Biochemist: The target is a phage protein from Bacillota, or possibly one domain of it: MARQKKVTINEVEYTLQSVSPRWYFDLNDRYGMTGGKKNTAGYIDELFKNVVVEPSEIKMQGLNYFDEMDGGIALTEQLMKEAESFLRGGK

The starting design is a 92-residue minibinder: SYELTEEQKKVLNKIFKKYLGISFKEFEELFDKAIEKNPERFARLRRSNMKNFKRFFEEYEEAGGNEEHKKALLESQIESLKLVLKEIKKEQ

Modelled complex:
């Protein structure tokens, strides 16, 4: 059964859902996060689309969700860190 | 702004017909109607969706012979498009 966690970043609530360890490590390999040529934007885009289940706008837009937001880079980094912490830490 | 090539439109049409049950042109027409009814929201969603298409084609090409990567990209794109289609249909 997939685990879920709610996090609040800058007054917006996100619902995260766990993925399998194989999926997560395959993602990292595909985008070069374990070494080689990194594609950070592709990594974040797929991470958000597969781990963030609410708001559904993120599943529709991925990384693009933050493109037109004030402070969008910082919000992107914060959500990525929350998602990674959730997947790695299990908390 | 990103523009699709004719080859890319043909590929998208195949994806739409196979996985979404409509042609790509029908999807575009539904989007146009949604924009007429709520321009600010759906113009923003269309810009985002075009960026998704750009990334999809770039990464699909970069994946080369990595069929698992291509499958993951396609699955992710299909799930995103299902949600987009649901939203633009609500405005009909």
């Amino acid at each position: 059964m997939a685990r879920q966690k709610k996090v609040t970043i800058n007054e917006v609530e996100y619902t995260l859902q766990s993925v399998s360890p194989r999926w997560y490590f395959d993602l990292n390999d595909r985008y070069g996060m374990t070494g080689g040529k990194k594609n950070t934007a592709g990594y974040i885009d797929e991470l958000f689309k597969n781990v963030v289940v609410e708001p559904s706008e993120i599943k529709m837009q991925g990384l693009n969700y933050f493109d037109e937001m004030d402070g969008g880079i910082a919000l992107t980094e914060q959500l990525m860190k929350e998602a990674e912490s959730f997947l790695r830490g299990g908390k | 702004s990103y523009e699709l090539t004719e080859e890319q439109k043909k590929v998208l049409n195949k994806i739409f017909k196979k996985y979404l049950g409509i042609s790509f042109k029908e999807f575009e027409e539904l989007f146009d109607k949604a924009i007429e009814k709520n321009p600010e929201r759906f113009a923003r969603l269309r810009r985002s969706n075009m960026k998704n298409f750009k990334r999809f084609f770039e990464e699909y090409e970069e994946a080369g012979g990595n069929e698992e990567h291509k499958k993951a990209l396609l699955e992710s794109q299909i799930e995103s498009l299902k949600l987009v289609l649901k939203e633009i249909k609500k405005e009909q």

How does it sit?

Structural biologist: Every structure and binding outcome here is predicted from a modelled interface, not measured. The binder uses helices 3 and 4. Its Leu45, Ser80, Leu83, Val84 and Glu87 gather around the target's Met60. Along helix 3, Arg44, Arg47, Lys51 and Arg55 pair with acidic target residues, while binder Glu59 and His69 meet target Tyr31.

Biochemist: Tell me what Glu62→Asp does to affinity for the target.

Structural biologist: Leaves it about unchanged, in the prediction. Glu62, on helix 3, only grazes target Asn39, and the shorter aspartate makes no lasting contact. Binder Glu59 also loses its hydrogen bond to Asn39, apparently at little cost. The starting design remains the parent, our best so far.

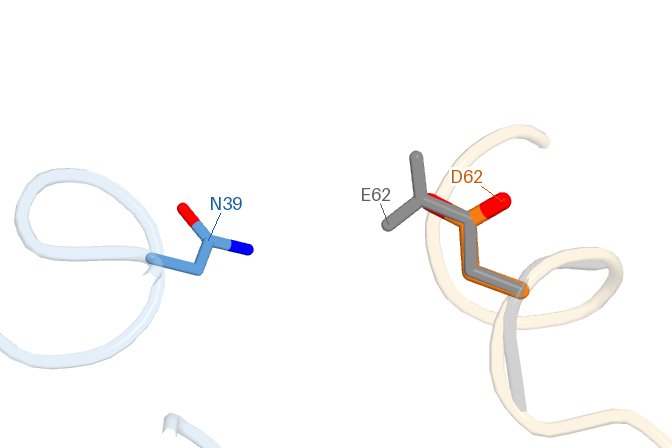
Binder Glu62→Asp beside target Asn39, with the old side chain gray, the new one orange and target residues blue. Each close-up shows one of several predicted models, with close polar atoms joined by dashes; a bond that most other predictions lack is treated as absent in the text.

Biochemist: Is Arg47→Trp with Ser76→Asp likely to harm binding?

Structural biologist: Yes, predicted binding is worse, so both are dropped. On helix 3, tryptophan gives up Arg47's salt bridge to target Glu68 and finds no steady partner. On helix 4, Asp76 hydrogen-bonds to target Asn50 but sets a negative charge against target Glu46, formerly serine's hydrogen-bond partner. Either swap could be responsible.

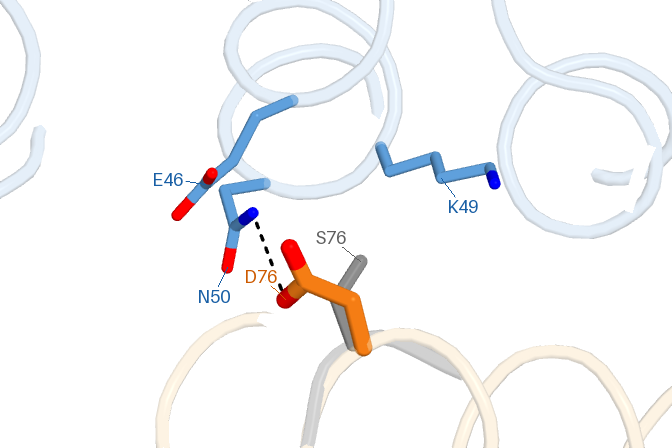
Ser76→Asp with target Glu46, Lys49 and Asn50.

Biochemist: Is the binder improved by Lys51→Tyr?

Structural biologist: It appears not; computed binding hardly changes. This helix 3 lysine rests against target Asn64 and forms a salt bridge with Asp67, whereas tyrosine just brushes Asn64. That bridge seems dispensable, but the parent stays.

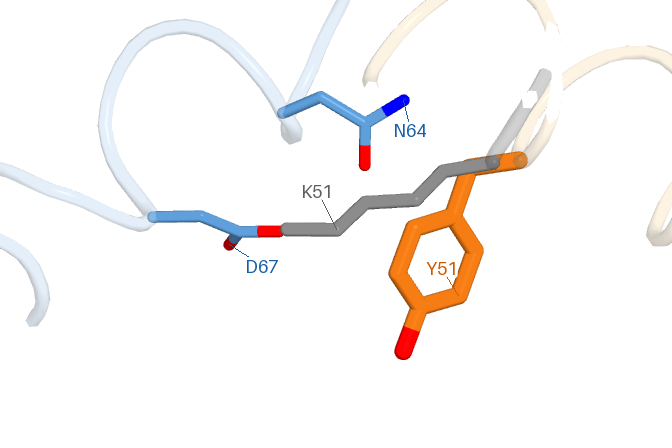
Lys51→Tyr with target Asn64 and Asp67.

Biochemist: What does Leu83→Ile do to affinity?

Structural biologist: Leaves predicted affinity much the same, so leucine stays. Both side chains reach from helix 4 to target Lys59 and Met60, suggesting that either hydrophobic shape serves.

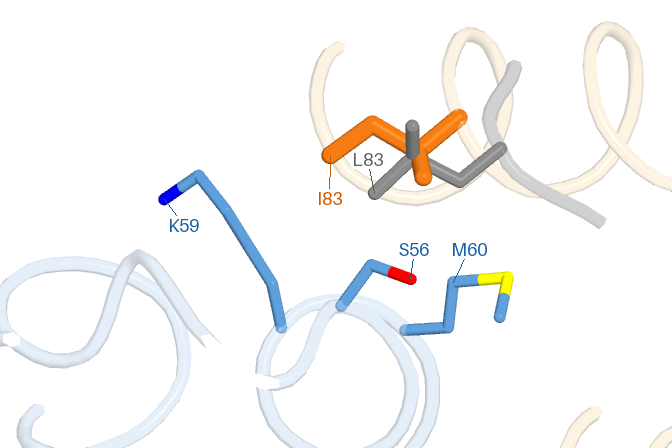
Leu83→Ile with target Ser56, Lys59 and Met60.

Biochemist: Is His69→Trp likely to be harmful?

Structural biologist: No, it is predicted to help. Histidine, on helix 4, lies against target Arg30 and hydrogen-bonds to Tyr31. Tryptophan does both and also packs against Tyr31, so its broader ring probably buries more surface. Although binder Arg44 loses its salt bridge to target Glu68, this variant becomes the parent.

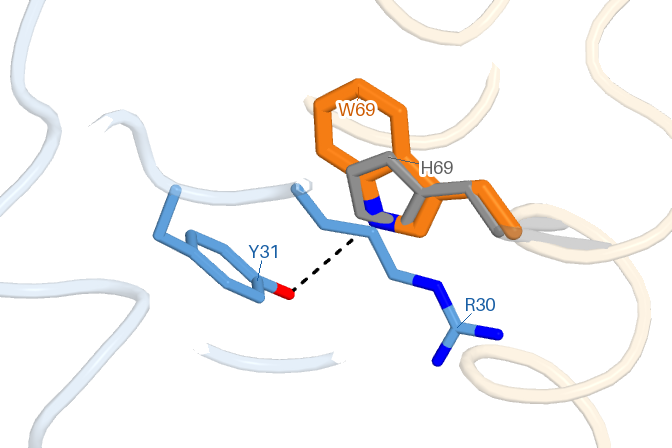
His69→Trp with target Arg30 and Tyr31.

Biochemist: Is that parent improved by Arg44→Lys with Val84→Ile?

Structural biologist: It appears so in the model, and both carry forward. Lys44 keeps arginine's hydrogen bond to the backbone of target Tyr65 and adds one to Gln61. On helix 4, Ile84 touches target Met60 as valine does, with an extra carbon that may fill the space better. Neither swap can be credited alone.

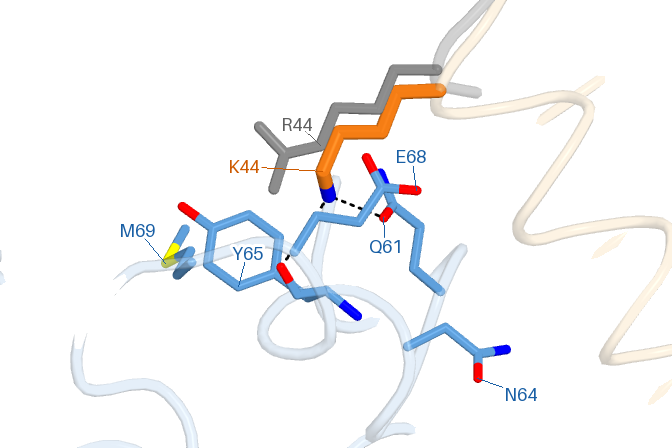
Arg44→Lys with target Gln61, Asn64, Tyr65 and Glu68.

Biochemist: Tell me what Ser76→Thr does to affinity.

Structural biologist: Raises it, by prediction, and the swap joins the parent. Threonine keeps serine's hydrogen bond to target Glu46, adds one to Asn50, and nestles against Glu46 and Lys49. It plausibly suits this polar patch by retaining an uncharged hydroxyl while adding a methyl group for packing.

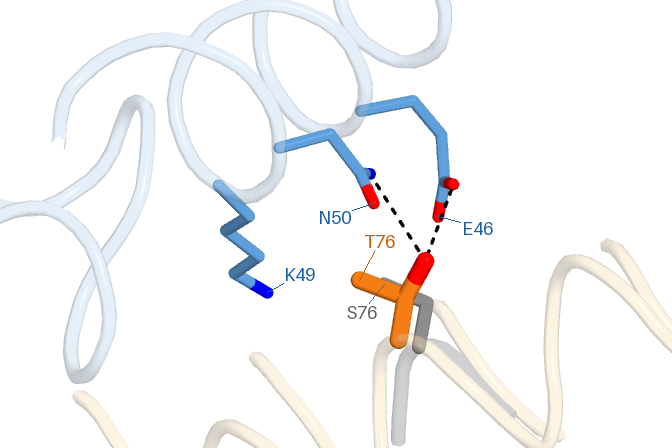
Ser76→Thr with target Glu46, Lys49 and Asn50.

Biochemist: Is Glu59→Ala likely to hurt binding?

Structural biologist: Yes, it is expected to, so glutamate stays. From helix 3, Glu59 hydrogen-bonds to target Tyr31 and Asn39 and leans on the tyrosine, which alanine scarcely reaches. Since the Asn39 bond disappears harmlessly in the Glu62→Asp variant, Tyr31 is probably the more important partner.

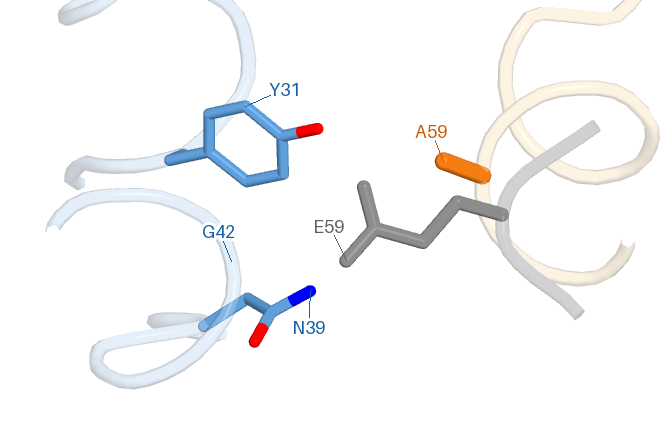
Glu59→Ala with target Tyr31, Asn39 and Gly42.

Biochemist: Is the binder improved by Ser48→Ala?

Structural biologist: It appears so; modelled binding strengthens, making this the parent. Both residues sit against target Gln61, but the hydrogen bonds from binder positions 48 and 52 to target Asn64 disappear. Meanwhile, binder Arg55 gains a salt bridge to target Glu46 and a hydrogen bond to Tyr31. The local contacts don't explain the gain; alanine's preference for helices, or a slight resettling of helix 3, might.

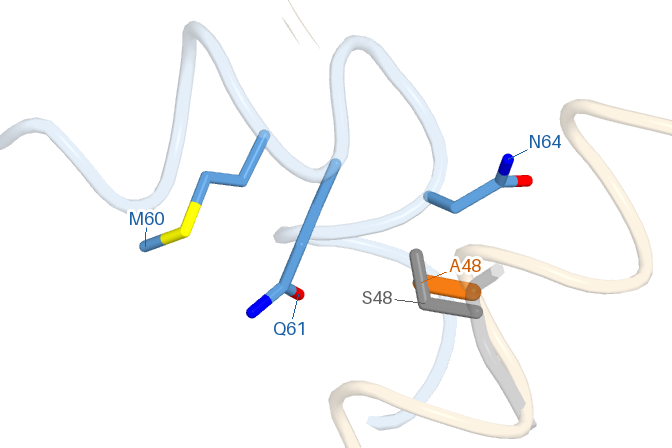
Ser48→Ala with target Met60, Gln61 and Asn64.

Biochemist: What does Ser80→His do to affinity?

Structural biologist: Lowers predicted affinity sharply, so serine stays. Its small hydroxyl links helix 4 to the backbone of target Lys59. Histidine loses that hydrogen bond and lies against Met60, while binder Arg55 lets go of target Glu46 and Tyr31. The ring is probably too bulky for such a close approach.

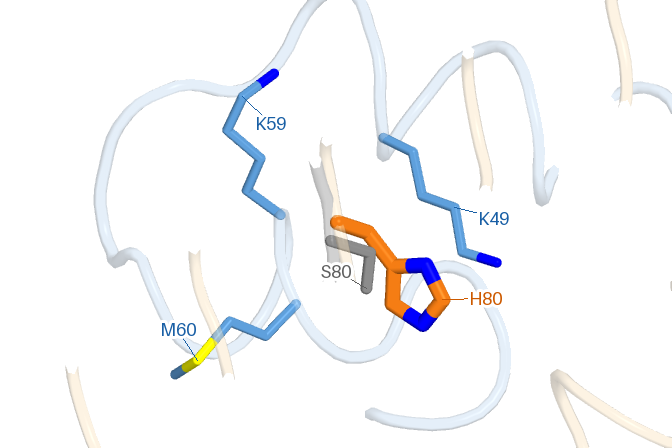
Ser80→His with target Lys49, Lys59 and Met60.

Biochemist: Is Arg55→His with Glu87→Asp likely to be harmful?

Structural biologist: Yes, the computed loss is large, and neither is kept. Arg55 forms salt bridges with target Asp45 and Glu46 and hydrogen-bonds to Tyr31. Histidine, shorter and mostly neutral, touches target Gly42 and Asp45 and hydrogen-bonds to Glu46, but makes no salt bridge. Binder Asp87 still contacts target Met60, as glutamate does. I suspect the lost positive charge, though the swaps aren't separated.

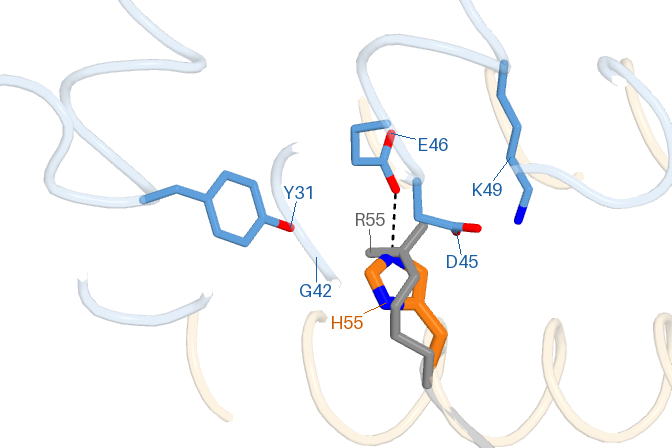
Arg55→His with target Tyr31, Gly42, Asp45 and Glu46.

Biochemist: Is the parent improved by Ala48→Pro?

Structural biologist: It appears not; predicted binding worsens greatly, and alanine stays. Proline keeps the contact with target Gln61 and adds Asn64, but binder Lys44 loses its hydrogen bonds to the target and Arg47 its salt bridge. Proline lacks the backbone amide hydrogen a helix relies on, so it probably distorts this stretch.

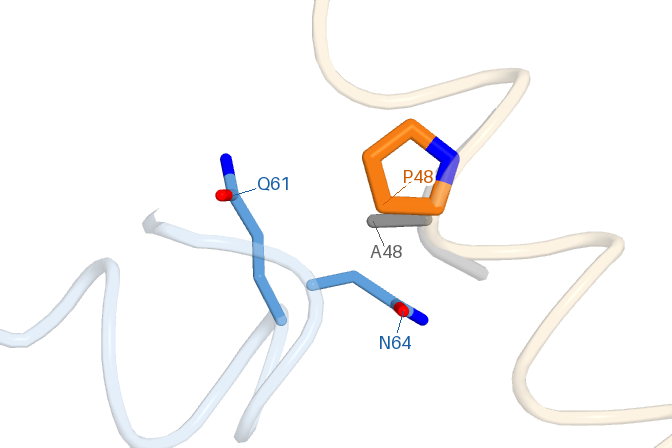
Ala48→Pro with target Gln61 and Asn64.

Biochemist: Tell me what Ile84→Lys does to affinity.

Structural biologist: Lowers it steeply in the model, so isoleucine remains. Lysine still lies against target Met60 and even hydrogen-bonds to its backbone, but binder Arg55 loses its hold on target Glu46 and Tyr31. Bringing a charge into the largely hydrophobic cluster around Met60 may cost more than the new bond repays.

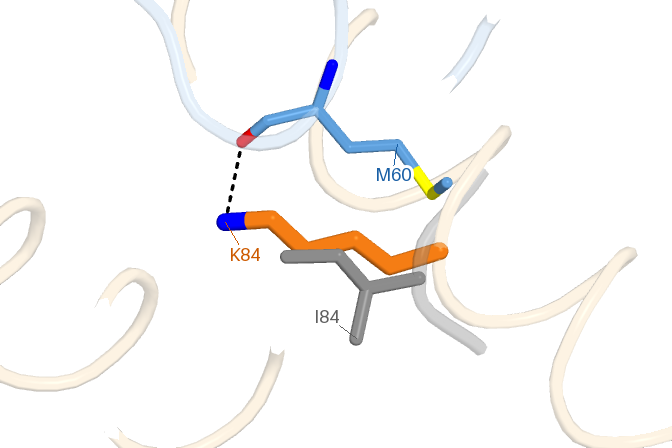
Ile84→Lys with target Met60.

Biochemist: Is Arg41→Ile likely to harm binding?

Structural biologist: No, it is predicted to be neutral, and the parent stands. Arg41, on helix 3, forms a salt bridge with target Glu57, while isoleucine has no consistent partner. Such a bridge may be worth little if water competes for both charges.

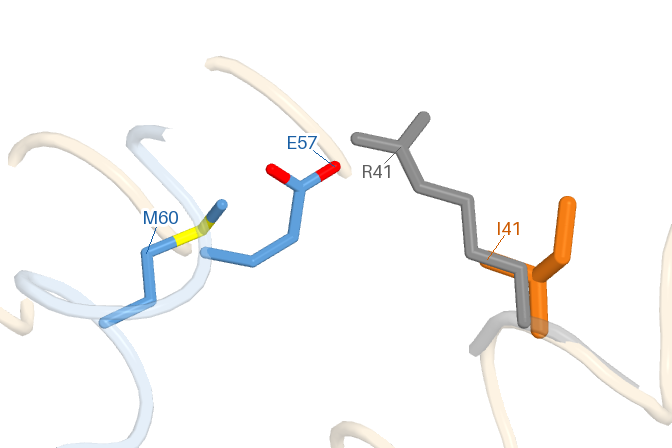
Arg41→Ile with target Glu57 and Met60.

Biochemist: Is the binder improved by Ala48→Phe?

Structural biologist: It appears not; expected binding is far weaker, so the swap is dropped. The ring reaches beyond target Gln61 to Asn64 and Glu68, yet binder Lys44 loses its hydrogen bonds to target Gln61 and Tyr65, and binder Arg55 its bond to target Tyr31. The bulk probably wedges helix 3 out of position.

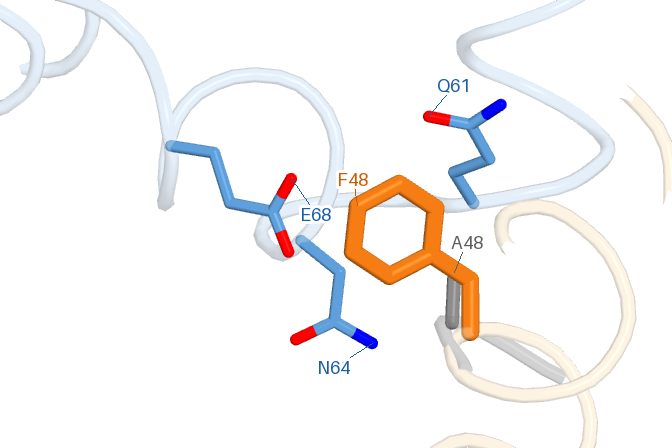
Ala48→Phe with target Gln61, Asn64 and Glu68.

Biochemist: What does Asn52→Arg do to affinity?

Structural biologist: Lowers computed affinity greatly, so asparagine stays. From helix 3, Asn52 hydrogen-bonds to target Lys49 and the backbone of Met60. Arginine keeps the backbone bond but puts a positive charge beside Lys49, and binder Lys44 and Arg55 lose contacts too. Repulsion and crowding are both plausible causes.

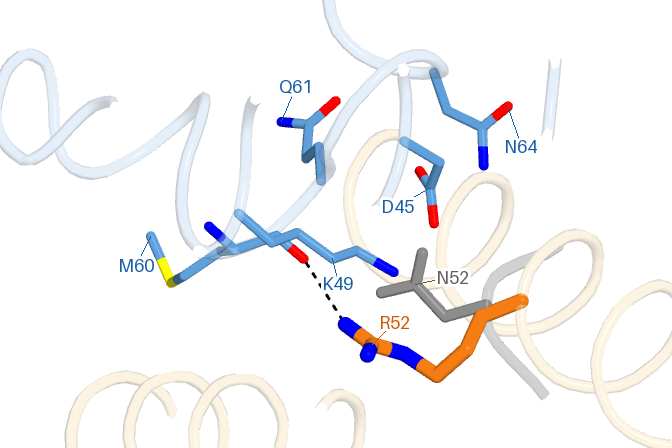
Asn52→Arg with target Asp45, Lys49, Met60, Gln61 and Asn64.

Biochemist: Which design comes out best overall?

Structural biologist: The one carrying Arg44→Lys, Ser48→Ala, His69→Trp, Ser76→Thr and Val84→Ile. It is predicted to bind far better than the start, with a confidently modelled interface. Its sequence is: SYELTEEQKKVLNKIFKKYLGISFKEFEELFDKAIEKNPERFAKLRRANMKNFKRFFEEYEEAGGNEEWKKALLETQIESLKLILKEIKKEQ

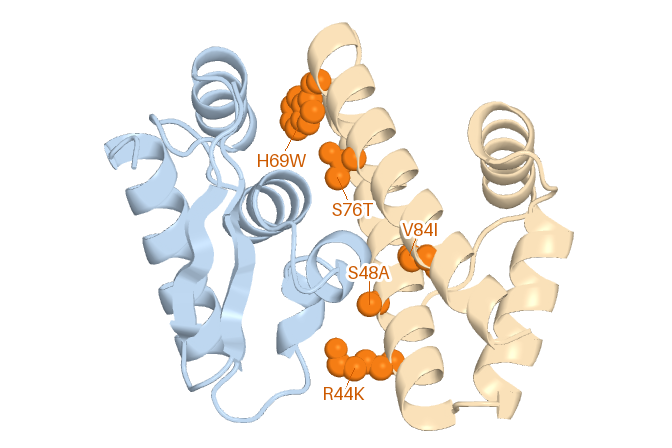
The whole final complex, with the target pale blue, the binder pale orange and side chains that differ from the start as orange spheres.

Biochemist: So what does this target want from a binder?

Structural biologist: The predictions favor hydrophobic side chains at binder positions 45, 83 and 84 around target Met60, and tryptophan at 69 with glutamate at 59 against target Tyr31. For the target's charged patch of Asp45, Glu46 and Lys49, they favor neutral hydrogen-bonding residues, threonine at 76 and asparagine at 52, probably with arginine at 55. Positions 48 and 80 do best small, as alanine and serine. Binder Lys44 fits well, though its own contribution is uncertain, and positions 41, 51 and 62 tolerate the swaps tried.

They argue against bulk at 48 or 80, proline at 48, lysine at 84, trimming 59 to alanine, and placing like charges beside target Lys49 or, less certainly, Glu46. An added contact seems to be worth little when it unseats the neighbors.